Side-chain substitutions in a minibinder against a Mesorhizobium restriction endonuclease

The target is a restriction endonuclease from Mesorhizobium.

Target sequence: MTREPEVWTDPERPDDFPEPSETIARLAEATRRFLVSEPDLLEIGVNERTLTHRLAVYIEPYFDQWHTDCEYNRLGEKVKNLPRPEEFTTSPDDTSAITIFPDIIVHRRRTHYNCAVVEVKKSGNSRGVDLDVAKLCGLTAGGDYEYTVGLHLIIDCKNAAVAEVVAYRGGEVDDDLSAFAKGLFVG

Starting minibinder: HPMTEAERRRYVERLVREFMARFGIKLSDEKIQRIISAVMKVVSDDPQEIYEITFWYVIYIHIYILLNQ

Structure prediction before any mutation:
């Protein structure tokens, strides 16, 4: 099926556009290298933001035709001039500030080619888990132009290990990809 | 080719409705028109920017809806 010719013409699709399982395998190897290579950072127990940014450094070489970005905020300053989402919901608890920035994305900037999204948590941190899940579901939900796979990645800094990984595809947990990911990430 | 104001608004409306349909978001026509008008106030004539800003704003709304289910 052809794209609408006048809507927006993307550059040609990247030659290296991995299937979800290959994407997961690269992310697992990057994570393994990160955990082996950063014992000081893990022992110090740095905050999740630092952990995430350092992990992204290890992810980037596995996706050299892509951009790996942390806390990507395409709305930027325009968000000040946009109505808050609570205007479209009626929940009284919607008054809190919510950041929509994904922890790590692998994508081509200024295109609709979106490869992966990763949300990172430290083991034992339950704060914001529902928001992580909402981001993973939301960012993987949109069909051909959305992130093809998402990972919820739980890092046990004390043991330099992955405590848990859950894979998302099509806006929900994908049990088969999750089992595959667990085999690679959790030894 | 620069888009006219009317062309931009039609494009923004198409994107908003397309993304909402893809994500299963159901809002009143009044709310949809408010979303379209809001996007129109912040985007340039660049179709790529229009697409990206609209996408992330609808995603922002979608994530909020999912979080509050």
């Amino acid at each position: 099926m052809t794209r609408e010719p006048e809507v927006w013409t993307d550059p040609e699709r990247p030659d290296d556009f991995p299937e979800p399982s290959e994407t997961i395998a690269r992310l697992a190897e990057a994570t393994r290298r990160f955990l082996v290579s950063e014992p000081d950072l893990l022992e110090i127990g740095v905050n999740e933001r630092t952990l995430t940014h350092r992990l992204a450094v290890y992810i980037e070489p596995y996706f050299d035709q892509w951009h790996t970005d942390c806390e990507y905020n395409r709305l930027g300053e325009k968000v000040k001039n946009l109505p808050r989402p609570e205007e479209f919901t009626t929940s009284p608890d919607d008054t809190s500030a919510i950041t929509i920035f994904p922890d790590i994305i692998v994508h081509r900037r200024r295109t609709h080619y979106n490869c992966a999204v990763v949300e990172v948590k430290k083991s034992g941190n339950s704060r914001g888990v529902d928001l992580d899940v909402a981001k993973l579901c939301g960012l993987t939900a949109g069909g051909d132009y959305e992130y093809t796979v998402g990972l919820h990645l739980i890092i046990d800094c004390k043991n330099a290990a992955v405590a848990e990984v859950v894979a998302y595809r099509g806006g929900e947990v994908d049990d088969d990809l999750s089992a595959f990911a667990k085999g690679l990430f959790v030894g | 080719h620069p888009m006219t104001e009317a062309e931009r608004r039609r494009y923004v409306e198409r994107l908003v409705r397309e993304f909402m349909a893809r994500f299963g978001i159901k809002l009143s026509d009044e709310k949809i028109q408010r979303i379209i008008s809001a996007v129109m106030k912040v985007v340039s004539d660049d179709p790529q920017e229009i697409y990206e800003i609209t996408f992330w704003y609808v995603i922002y709304i979608h994530i909020y809806i999912l979080l509050n289910q």

All structures and binding outcomes here are computed, and none has been checked by experiment.

The first design makes F55N in the binder's third helix, where phenylalanine packs against target E146. After F55N, the binder is predicted to bind far more loosely, and the starting sequence remains the running best. The variant has no reliably modelled position on the target. Asparagine, short and neutral, may offer too little to replace the ring's contact.

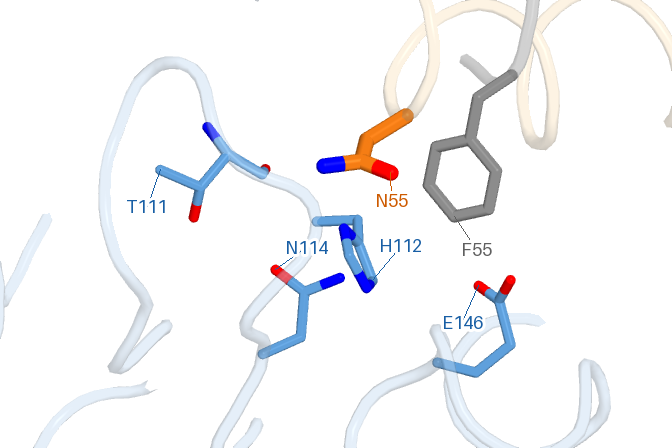
F55N laid onto the starting pose near target H112, N114 and E146, with the old side chain gray, the new one orange and target residues blue. In every panel, a dashed line is a polar contact in that particular model; only those that persist from model to model count as bonds in the text.

In the second helix, I35F replaces an isoleucine resting on target F88. The substitution spares predicted affinity and is not kept. The new ring rests on the same residue, suggesting that extra bulk adds little here.

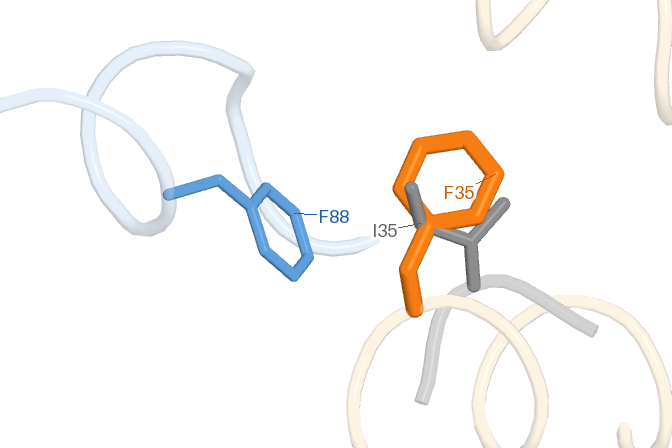
I35F beside target F88.

Y51V alters a third-helix tyrosine that lies against target W8 and H112. The predicted change in binding is an increase, and this design becomes the running best. Valine packs on target V7 and W8, while binder F19 and F55 gain contact with target Y145 and binder R22 forms a salt bridge with target D144. The smaller side chain may let the binder settle more closely.

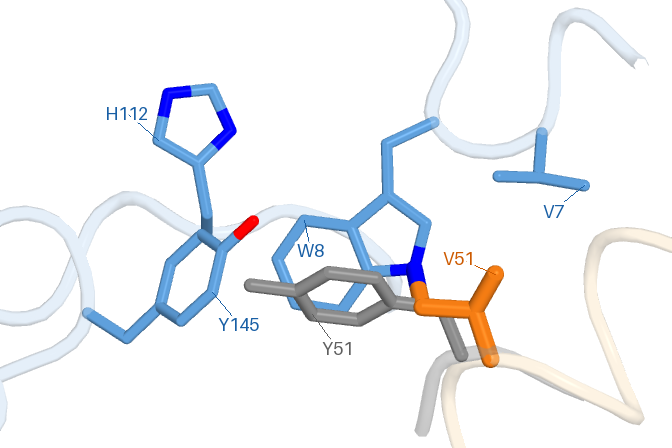
Y51V with target V7, W8, H112 and Y145.

Y11R+Y57F changes two tyrosines: Y11, in the first helix, touches target P5, and Y57, in the third, packs on target L82 and hydrogen-bonds to the backbone of P83. Owing to the pair, the modelled complex weakens, and both are dropped. R11 only grazes P5, and F57 keeps L82 but lacks the hydroxyl for the hydrogen bond. Either substitution could be responsible.

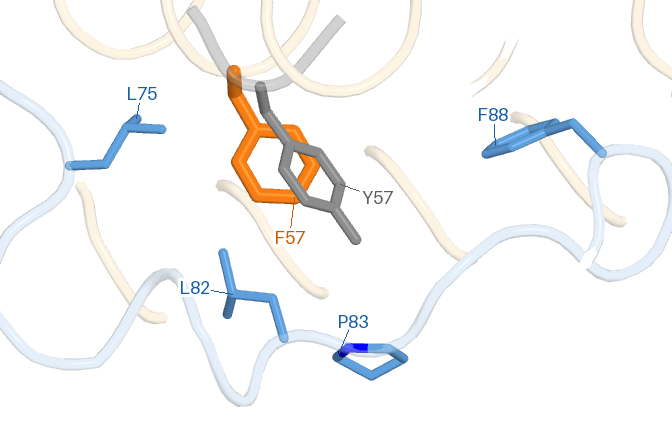
Y57F with target L75, L82, P83 and F88.

Y64M replaces a third-helix ring that covers target P85, E86 and T89. After Y64M, the binder is expected to bind more loosely, so tyrosine stays. Methionine merely brushes target R84, F88, I98 and I100, and binder K31, R34 and I35 all lose target F88. A broad, rigid ring probably supports this patch better than a flexible chain.

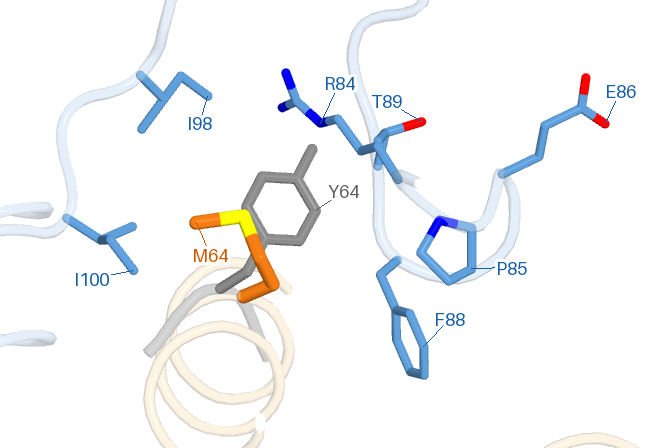
Y64M among target R84, P85, E86, F88, T89, I98 and I100.

I53F enlarges a third-helix residue packed against target R74, L75 and K78. The substitution compromises predicted affinity and is discarded. Phenylalanine trades R74 for target L82, and the distant binder R22 loses target D144 and Y145. The ring may be too bulky to fit without shifting the binder.

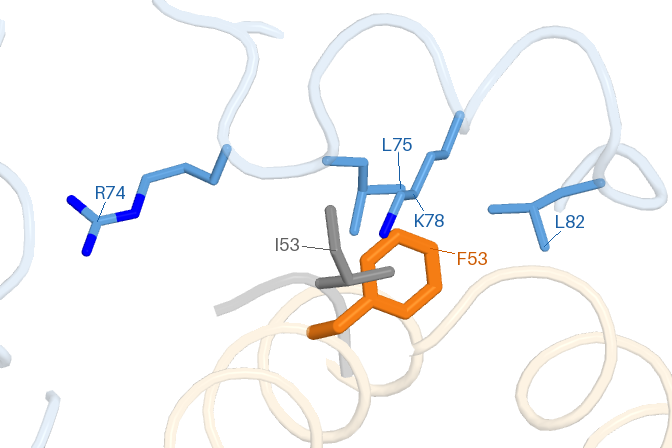
I53F with target R74, L75, K78 and L82.

F23R+N68Q changes a first-helix phenylalanine lying on target A141 and G142, and an asparagine near the binder's C-terminus that touches target S91. Predicted binding increases, and both enter the running best. R23 hydrogen-bonds to the backbone of target G138 and forms a salt bridge with E146, while Q68 touches target T89. Arginine suits a site offering a carbonyl and a carboxylate, but neither substitution is tested alone, so the credit cannot be divided.

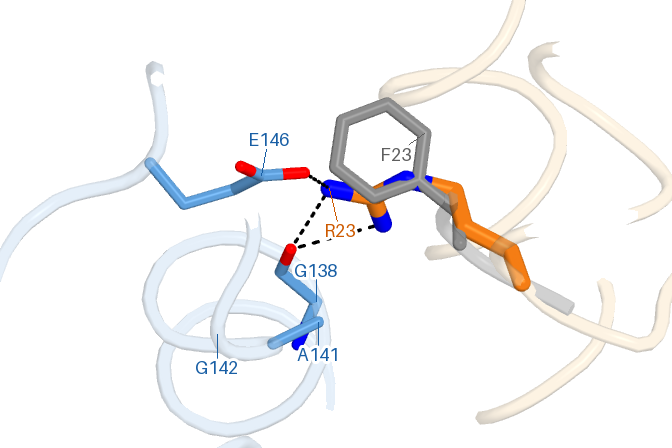
F23R with target G138, A141, G142 and E146.

W56Y alters a third-helix tryptophan packed on target R74 and Y147. With W56Y, the modelled complex holds much as before, and tryptophan is retained. Tyrosine hydrogen-bonds to target R74 and N114 and packs on H112, but binder R23 loses its salt bridge with target E146. The gains and losses may cancel.

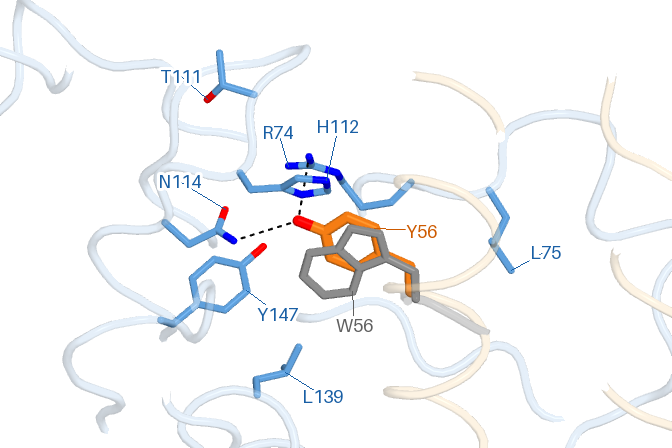
W56Y with target R74, H112, N114 and Y147.

Q48L replaces a glutamine that touches target W8 near the start of the third helix. After Q48L, the binder is predicted to bind more loosely, and the running best stands. Leucine packs on target W8 and R110, yet binder Y60 loses a hydrogen bond to the backbone of target R74. A purely nonpolar side chain is probably a poor partner for the charged end of R110.

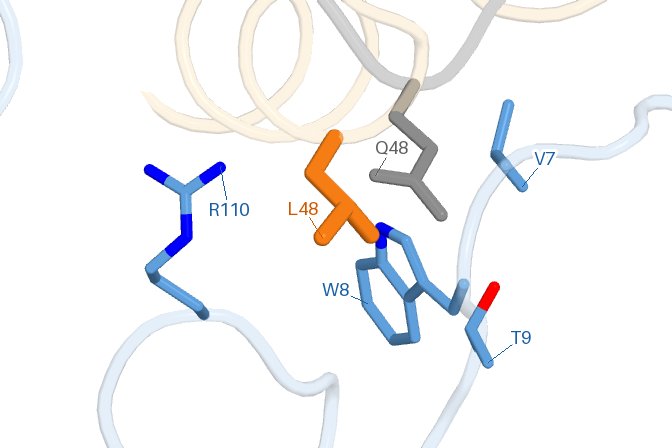
Q48L with target V7, W8 and R110.

F55R acts on the phenylalanine that now packs against target Y145 and E146. The substitution boosts predicted affinity and joins the running best. R55 forms a salt bridge with E146, which thus pairs with two binder arginines. Set beside the earlier asparagine, this suggests that a polar replacement for the ring needs length and positive charge.

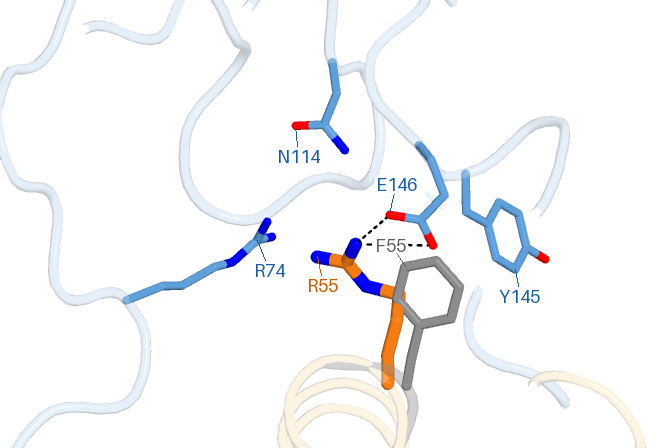
F55R with target R74, N114, Y145 and E146.

Q48E changes a glutamine that at this stage touches target W8 and hydrogen-bonds to the backbone of R110. The computed effect is an increase in binding, and the substitution is carried forward. Glutamate keeps W8 and forms salt bridges with target R74 and R110. Since it is nearly the same size as glutamine, charge is the likely cause, consistent with the result for leucine.

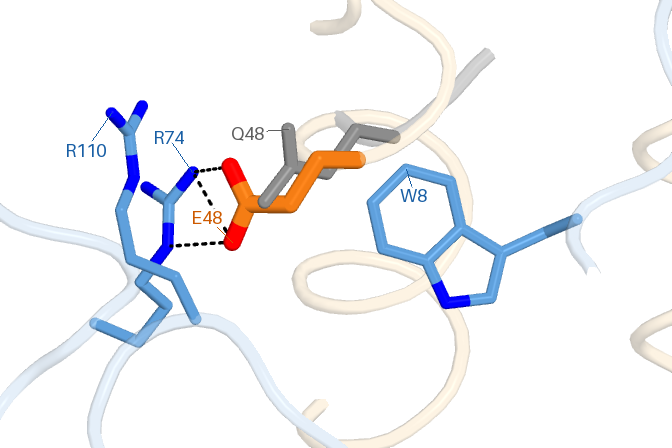
Q48E with target W8, R74 and R110.

R22A shortens a first-helix arginine lying against target G142 and Y145. The modelled complex stays about as stable, and the running best is unchanged. Alanine keeps only G142, so this contact with Y145 appears dispensable.

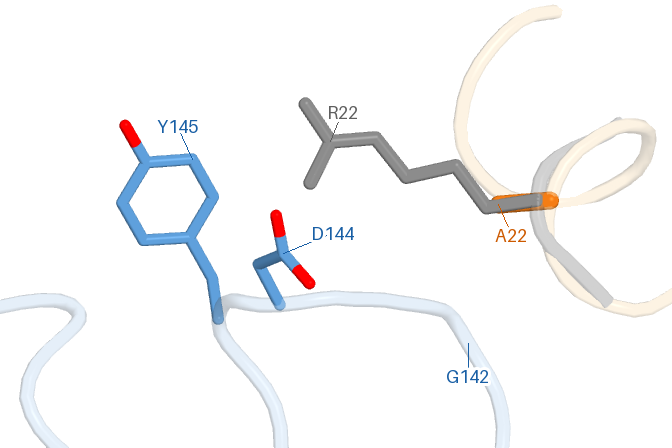
R22A with target G142, D144 and Y145.

R22Q puts a neutral amide in place of the same arginine on target G142 and Y145. After R22Q, the binder is expected to bind as before, and arginine stays. Glutamine also touches only G142, again suggesting that the charge contributes little.

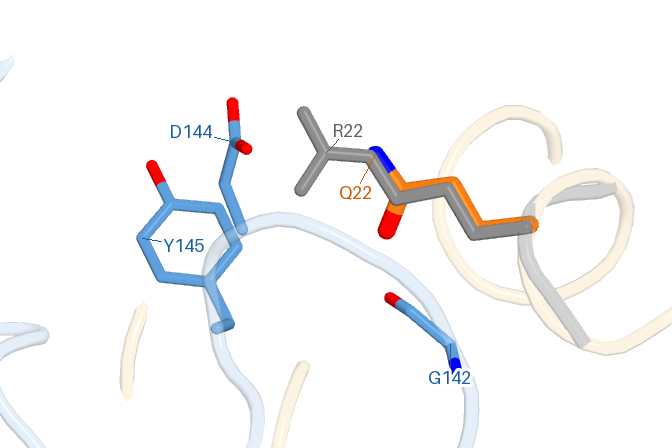
R22Q with target G142, D144 and Y145.

R22V+Y60D changes that arginine together with a third-helix tyrosine packed on target I100. The pair spares predicted affinity and is not adopted. V22 keeps target G142 and Y145, while D60 still touches I100 and adds a hydrogen bond to target N73. That bond may make up for the lost ring, although Y60D is not tested alone.

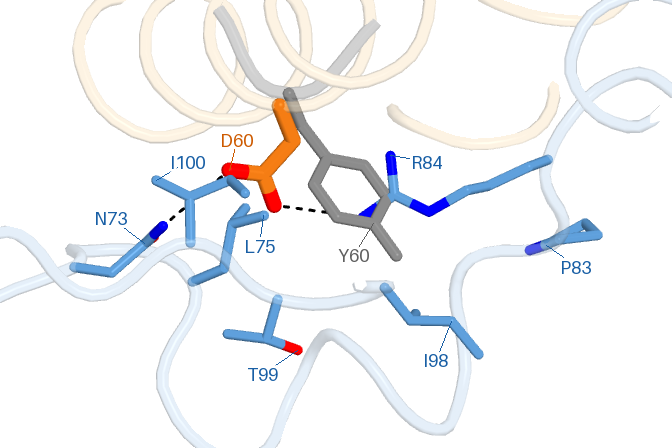
Y60D with target N73, L75, I98 and I100.

I35V removes one methyl group from the isoleucine on target F88. No appreciable change in binding is predicted, and isoleucine remains. Valine makes no lasting contact with the target, so, as with phenylalanine, the packing at this position seems to matter little.

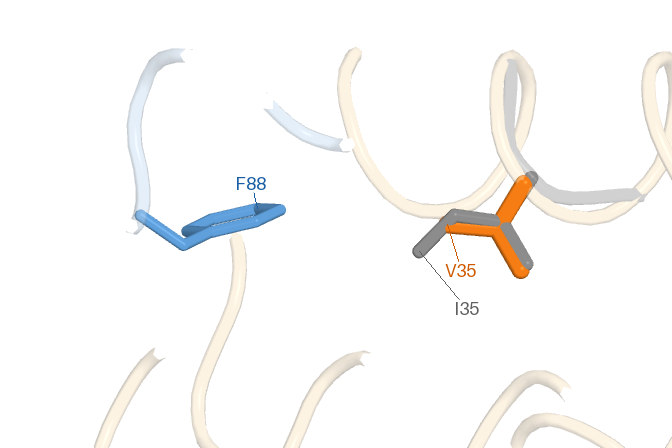
I35V near target F88.

L27F enlarges a leucine, in the loop between the first two helices, that only grazes target F88. With L27F, the modelled complex is about as strong as before, and the substitution is left out. The ring does pack on F88, but the added contact brings no evident benefit.

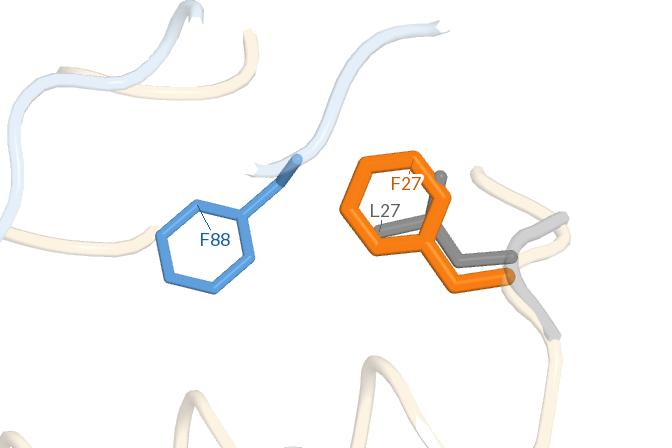
L27F beside target F88.

I35F+Y57I changes the isoleucine on target F88 and the tyrosine that packs on target L82 and bonds to the P83 backbone. After both substitutions, the binder is predicted to bind as before, and neither is kept. F35 reaches target P83 as well as F88, and I57 packs on target L75 and L82 without the hydrogen bond. The new packing may compensate, and the bond does not appear essential.

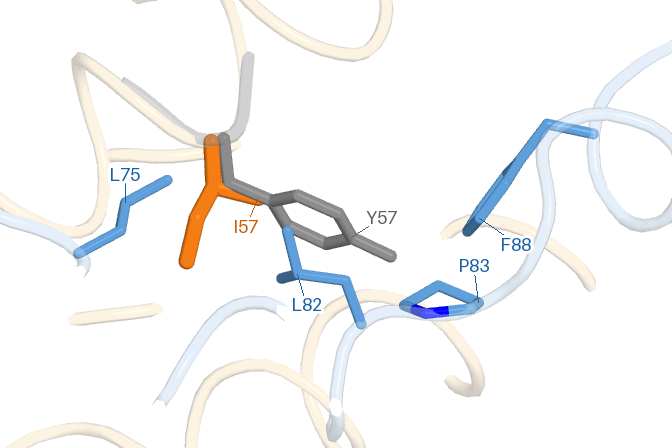
Y57I with target L75, L82, P83 and F88.

H1V+R14W alters the binder's N-terminal histidine, which skims target R3, and a first-helix arginine that skims target E4 and V7. The pair leaves predicted affinity about level and is not retained. V1 has no stable contact, while W14 packs on target E4 and P5. Binder M3 loses target P5, and binder Y11 loses a hydrogen bond to the backbone of target W8, so contacts seem to be exchanged with no net gain.

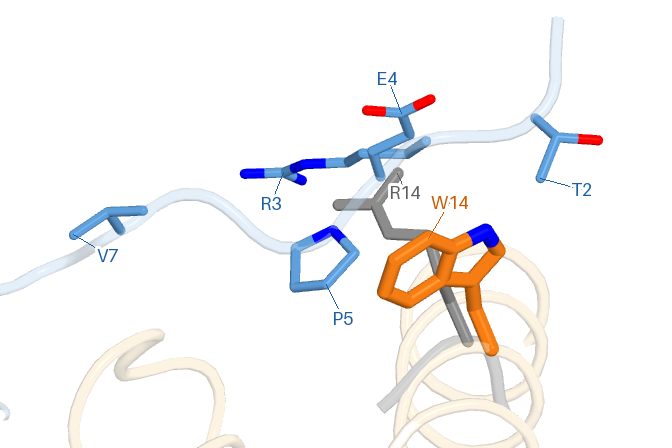
R14W with target R3, E4, P5 and V7.

The best design overall carries F23R+Q48E+Y51V+F55R+N68Q. It is predicted to bind far better than the starting minibinder, with a confidently modelled interface.

Final sequence: HPMTEAERRRYVERLVREFMARRGIKLSDEKIQRIISAVMKVVSDDPEEIVEITRWYVIYIHIYILLQQ

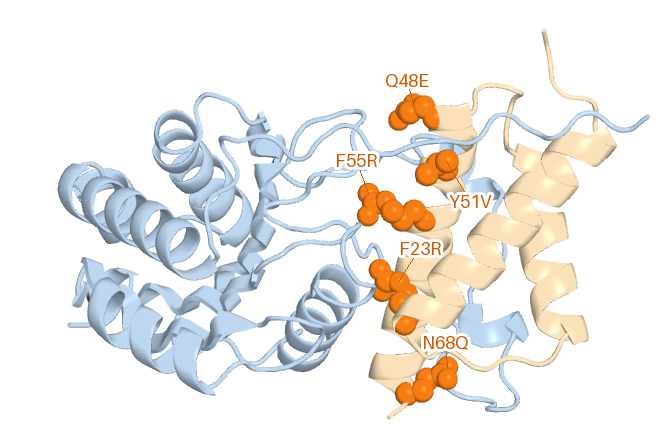
The final complex, with the target pale blue, the binder pale orange and side chains that differ from the start as orange spheres.

The predictions favor a binder whose third helix carries most of the interface, with charges matched to the target. They favor glutamate at binder position 48, facing target R74 and R110, and arginine at 55, facing target E146. Arginine at 23 also reaches E146, though its benefit is seen only together with Q68. Alongside these, binder E49 pairs with target K78, and the hydrophobic V42, I63, L66 and L67 pack on the target without having been varied.

For packing, the predictions favor a compact valine at binder position 51 against target W8, isoleucine at 53, and tyrosine at 64 over target P85. Either tryptophan or tyrosine serves at 56. Binder positions 22, 27 and 35 tolerate the substitutions tried, and extra bulk against target F88 brings no predicted gain. The choices to avoid are asparagine at 55 above all, then leucine at 48, phenylalanine at 53, methionine at 64 and the combination Y11R+Y57F.